Biochemist: The target is a cysteine-rich CPCC domain-containing protein from Actinomycetes.

Target sequence: MHVNESDGTGGADGADWPTAPDGGRPARYPCVACGHTVFEDPPGSSMICPVCKWEDDASQLRWPTMERGANRVSLVEAQRTYALAGVSEERFASLARPPGPGEEVVPGWRPVDASDSFEAPLVQDRPWPADRTVLYWWTRRFWRRDDG

Starting minibinder: SEERKAELRKQIAELLKEIAELEDIEMEVDPDELEDGFDELAVKMGNKHRGILKALSALHAKLFNLTEETLKQVVKDLKAVVEEKAELRRERQ

All structures and binding effects here are computed predictions, not measurements.

What happens when binder Arg50 goes to Lys and Leu53 to Ile?

Structural biologist: The predicted effect is negative, so the start remains the incumbent, our best design so far. Both helix 3 positions still touch target Met47. Lys50 keeps arginine's salt bridge to target Asp41 and adds one to Glu40, while Ile53 also reaches target Ser46. These contacts don't explain the decline.

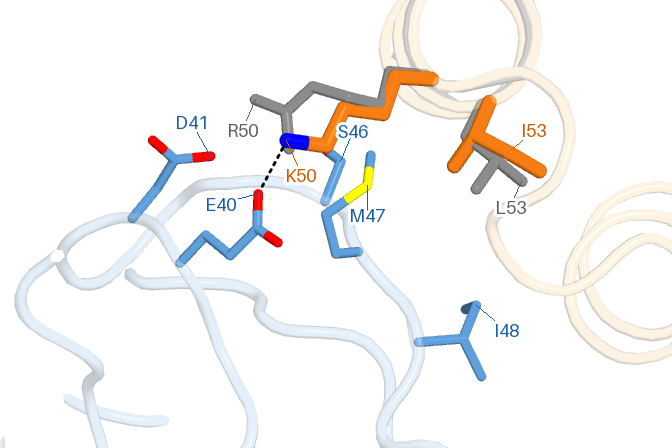
Arg50 to Lys and Leu53 to Ile beside target Glu40, Asp41 and Met47, with old side chains gray, new ones orange and target residues blue. In every panel, a dashed line is a polar contact in that particular model; a bond that most other predictions lack is treated as absent in the text.

Biochemist: And Arg50 to Val with Leu53 to Phe?

Structural biologist: Strongly negative in the prediction, with no reliable placement on the target. Valine cannot form the salt bridge to target Asp41, and phenylalanine may crowd target Met47, where leucine fits.

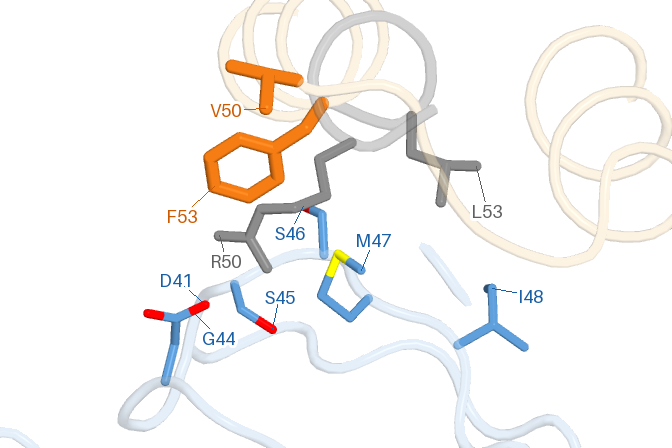
Arg50 to Val and Leu53 to Phe near target Asp41 and Met47.

Biochemist: What about Asp36 to Ser and Ser57 to Tyr?

Structural biologist: This mutant has a large negative predicted effect, and its binding mode is uncertain. In the incumbent, Asp36 on helix 2 pairs with target Arg72 and Arg91, while Ser57 on helix 3 hydrogen-bonds to target Ser46 and Glu55. Losing the charge or forcing a ring into a small polar site could each hurt.

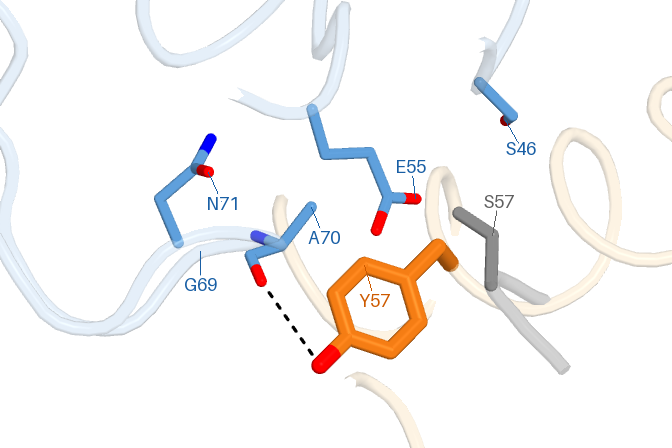
Ser57 to Tyr beside target Ser46 and Glu55.

Biochemist: On helix 2, how do Glu35 to Gln and Val43 to Gly fare?

Structural biologist: The predicted effect is sharply negative, and no convincing complex forms. Glutamine lacks the charge that pairs with target Arg68. Glycine removes the side chain resting against target Lys53, Phe92 and Leu95, and may also loosen the helix.

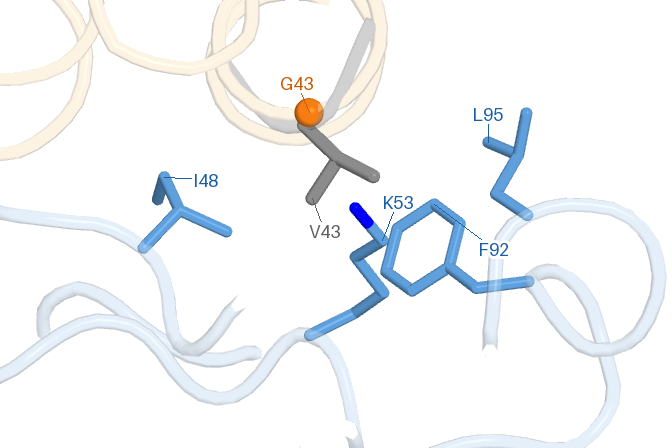
Val43 to Gly, overlaid on the incumbent's pose, near target Lys53, Phe92 and Leu95.

Biochemist: Suppose we change Asn47 to Met and Leu53 to Phe.

Structural biologist: The prediction is strongly negative, leaving the docking unresolved. The binder's loop residue Asn47 lies against target Met47 and Ile48 and hydrogen-bonds to the Ile48 backbone. Methionine's side chain cannot replace that bond, though Phe53 is again a suspect.

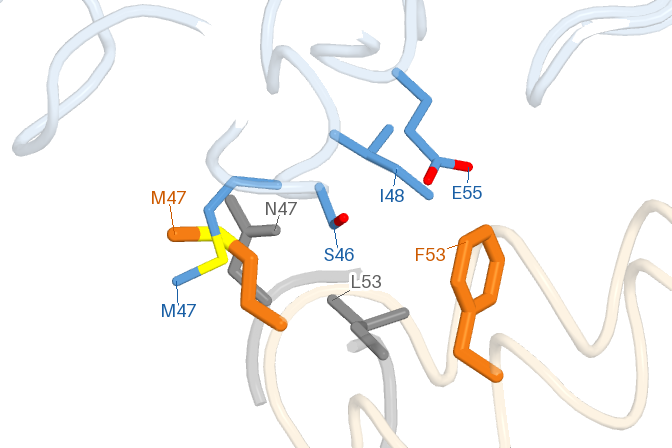
Asn47 to Met and Leu53 to Phe beside target Met47 and Ile48.

Biochemist: What of Arg50 to Trp with Ser57 to Tyr?

Structural biologist: A large negative effect is predicted, without a dependable pose. Bulky aromatics replace the polar partners of target Asp41, Ser46 and Glu55, probably spoiling both fit and charge pairing.

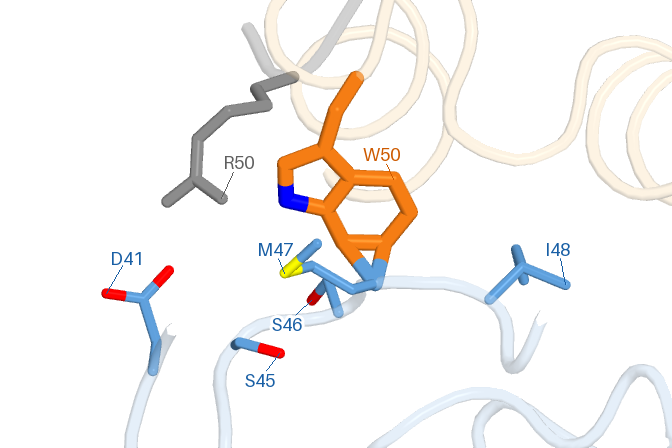
Arg50 to Trp near target Asp41 and Met47.

Biochemist: And Arg50 to Lys with Lys85 to Ala?

Structural biologist: The predicted effect is strongly positive, and both mutations enter the incumbent. Lys50 stays against target Met47, while the salt bridge moves from target Asp41 to Glu40. Position 85, on helix 4, has no stable target contact before or after. The contacts don't account for so large a gain, and neither mutation can take sole credit. Still, Lys50's presence here suggests that Ile53 is the liability in the first mutant.

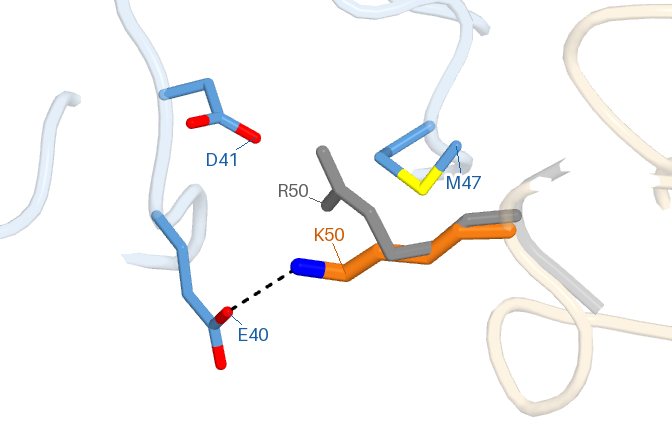
Arg50 to Lys beside target Glu40, Asp41 and Met47.

Biochemist: How about binder Asp39 to Gln and Glu40 to Phe?

Structural biologist: That pair has a positive predicted effect and is carried forward. On helix 2, Asp39 pairs with target Arg91 but sits near the like-charged Glu55. Neutral Gln39 hydrogen-bonds to target Glu89, Arg91 and the Arg72 backbone, and rests on Asn71 and Phe92. Phe40 settles against target Phe92, which the glutamate only grazes. Less repulsion and better aromatic packing may both contribute.

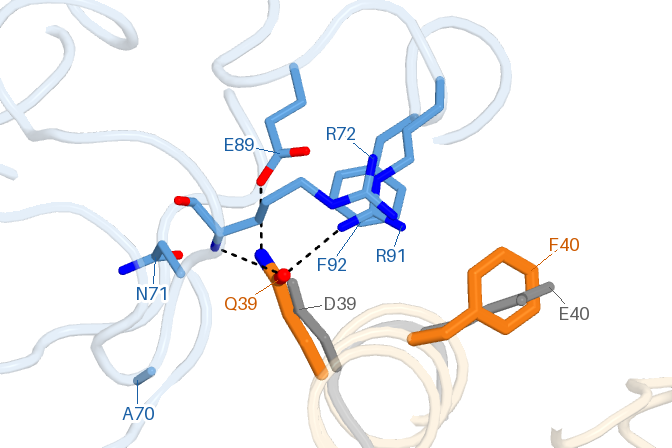
Asp39 to Gln and Glu40 to Phe among target Asn71, Arg72, Glu89, Arg91 and Phe92.

Biochemist: From there, what do Glu35 to Trp and Gln39 to Tyr do?

Structural biologist: Their predicted effect is strongly negative. Trp35 lies against target Arg68, Asn71 and Arg72 but gives up the Arg68 salt bridge. Tyr39 trades glutamine's hydrogen bonds for one to target Asn71. Bulk seems a poor substitute for polar pairing on this charged patch.

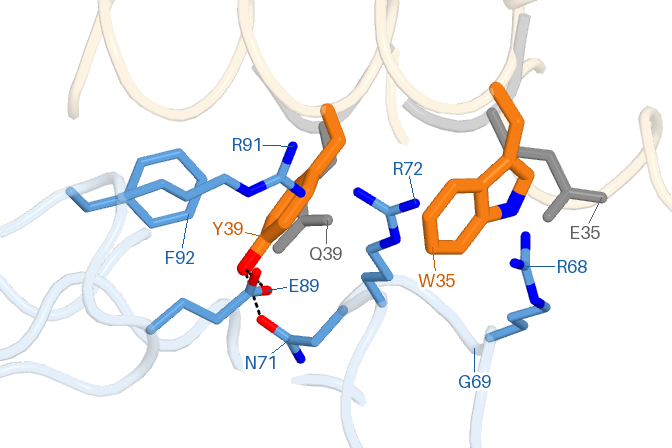
Glu35 to Trp and Gln39 to Tyr near target Arg68, Asn71 and Arg72.

Biochemist: And Gln39 to Thr with Lys44 to Tyr?

Structural biologist: The predicted effect is about neutral, so the incumbent stays. Thr39 replaces glutamine's network with a hydrogen bond to the target's Ala70 backbone. On helix 2, Tyr44 keeps lysine's contact with target Leu95 and adds Phe92. Either the changes offset each other, or a modest uncharged residue suffices at 39.

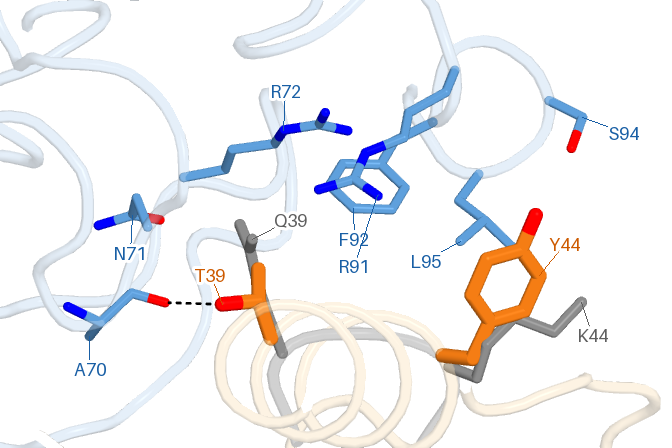
Gln39 to Thr and Lys44 to Tyr beside target Ala70, Phe92 and Leu95.

Biochemist: What comes of Asp36 to Trp and Lys54 to Phe?

Structural biologist: A negative effect is predicted. Trp36 leans on target Arg91 and Phe92 but forfeits the salt bridges to Arg72 and Arg91. On helix 3, Phe54 loses lysine's contact with target Met47 and only brushes Ser45 and Ser46. Binder Gln39 also loses its bond to target Arg91, and Phe40 its packing against target Phe92, so the rings appear to disturb existing contacts.

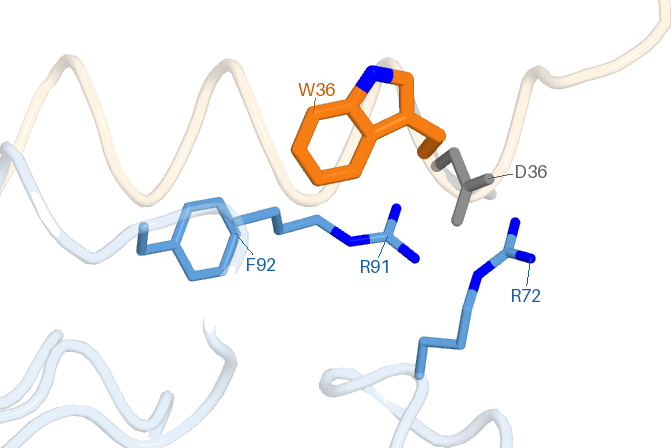
Asp36 to Trp near target Arg72, Arg91 and Phe92.

Biochemist: How does Glu35 to Ser with Lys44 to Gln compare?

Structural biologist: It is essentially neutral in the prediction and isn't kept. Ser35 loses the bridge to target Arg68 and merely skims Gln44's distant counterpart on the target, Gly69, while Gln44 itself hardly reaches target Leu95. Binder Gln39 gains a hydrogen bond to target Asn71. The Arg68 bridge thus looks dispensable, which points toward Gly43 as the problem in the earlier Gln35 mutant.

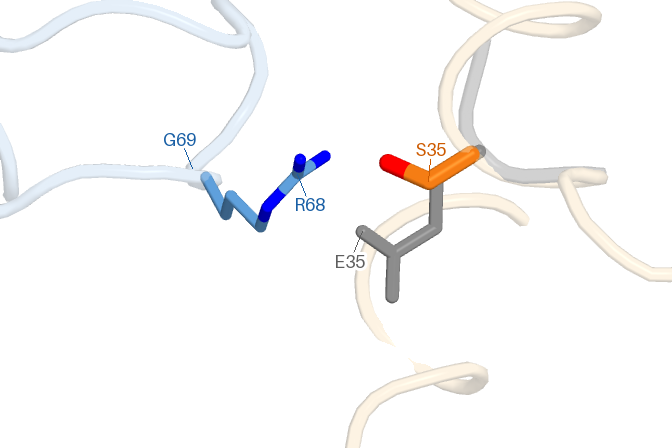
Glu35 to Ser beside target Arg68 and Gly69.

Biochemist: What about His60 to Gln and Glu83 to Ala?

Structural biologist: The predicted effect is negligible, leaving the incumbent in place. Gln60, on helix 3, keeps histidine's contact with target Ala70 and adds hydrogen bonds to the Gly69 and Ala70 backbone. Position 83, on helix 4, makes no lasting target contact either way. Binder Gln39 gains a bond to target Asn71, but Asp36 loses its bridge to target Arg91, so gains and losses may cancel.

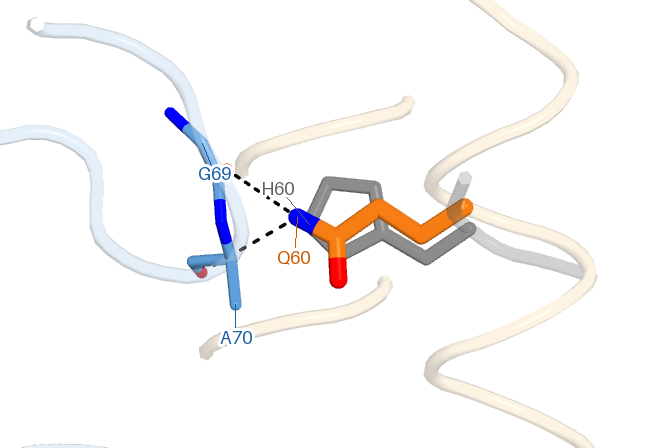
His60 to Gln beside target Gly69 and Ala70.

Biochemist: And Gln39 to Tyr with Asn47 to Ser?

Structural biologist: The prediction is strongly negative. Ser47 lets go of target Met47 and Ile48, presumably because it is too short. Tyr39 bonds to the target backbone at Gly69 and Arg72, but lacks glutamine's bonds to Glu89 and Arg91. Although binder Val43 gains contact with target Leu95, Ser57 loses its bond to target Ser46 and His60 leaves target Ala70, suggesting that helix 3 shifts.

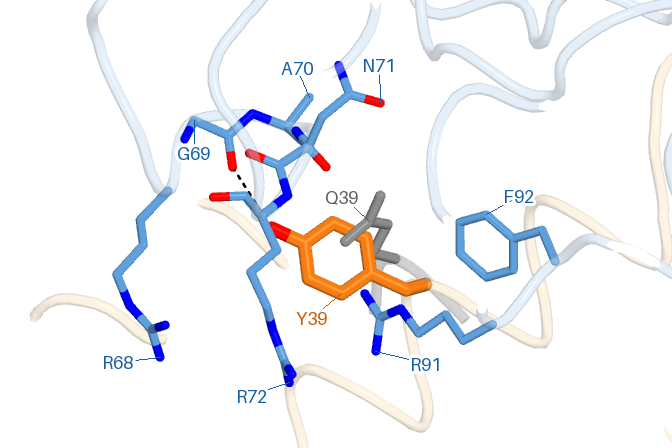
Gln39 to Tyr among target Gly69, Ala70, Asn71 and Arg72.

Biochemist: What if Asn47 goes to Ile and Leu53 to Ile?

Structural biologist: The predicted effect is large and negative, with no trustworthy complex. Isoleucine's side chain cannot hydrogen-bond to the target's Ile48 backbone, and its branching may fit poorly against target Met47 at either position.

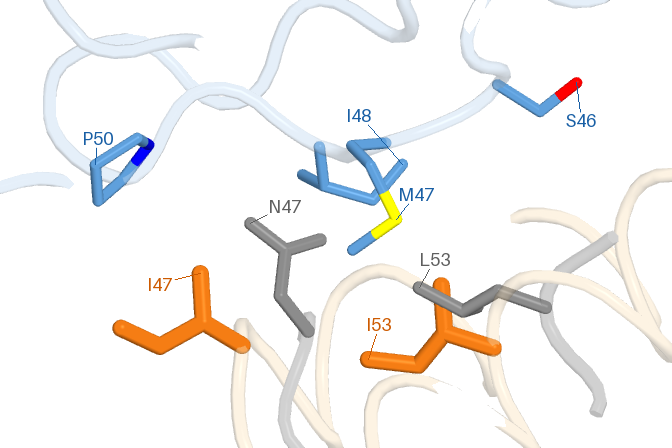
Asn47 to Ile and Leu53 to Ile near target Met47 and Ile48.

Biochemist: How do Val43 to Trp and Lys54 to Met fare?

Structural biologist: Their predicted effect is heavily negative, and the binder's placement is uncertain. Tryptophan probably overfills valine's space against target Lys53 and Phe92, although replacing Lys54 beside target Met47 could also matter.

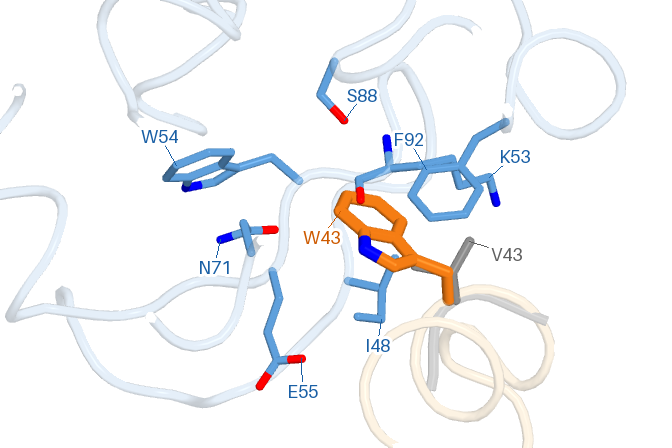
Val43 to Trp, overlaid on the incumbent's pose, near target Lys53 and Phe92.

Biochemist: Which design is best overall?

Structural biologist: The incumbent carrying Asp39 to Gln, Glu40 to Phe, Arg50 to Lys and Lys85 to Ala. Relative to the start, the predicted effect is strongly positive, and the interface is modelled with confidence.

Final sequence: SEERKAELRKQIAELLKEIAELEDIEMEVDPDELEDGFQFLAVKMGNKHKGILKALSALHAKLFNLTEETLKQVVKDLKAVVEEAAELRRERQ

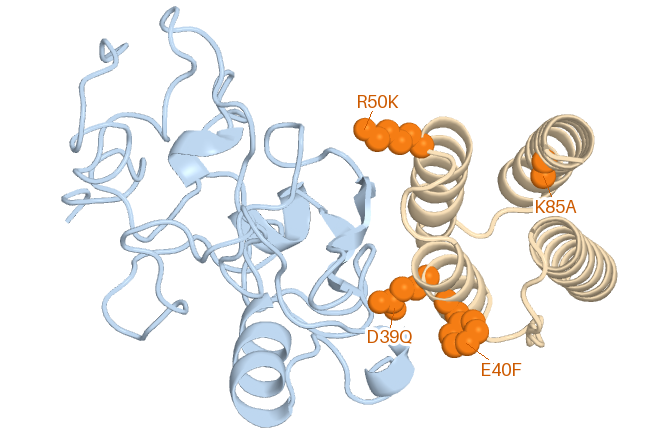
The final complex, with the target pale blue, the binder pale orange and side chains that differ from the start as orange spheres.

Biochemist: So what does this target want from a binder?

Structural biologist: On helix 2, the predictions favor acidic Asp36 facing target Arg72 and Arg91, an uncharged polar residue such as Gln39, and Phe40 with compact Val43 against target Phe92. In the loop, they favor Asn47 bonding to the target's Ile48 backbone. On helix 3, they favor Lys50, Leu53 and Lys54 around target Met47, with Lys50's charge reaching target Glu40, and small, polar Ser57 beside target Ser46 and Glu55. Binder positions 35, 44 and 60 seem more tolerant.

The predictions disfavor replacing Asn47 or Leu53, putting glycine or tryptophan at 43, and placing large aromatics at 35, 36, 39, 50, 54 or 57. Because the mutations come in pairs, each single-position preference remains an inference.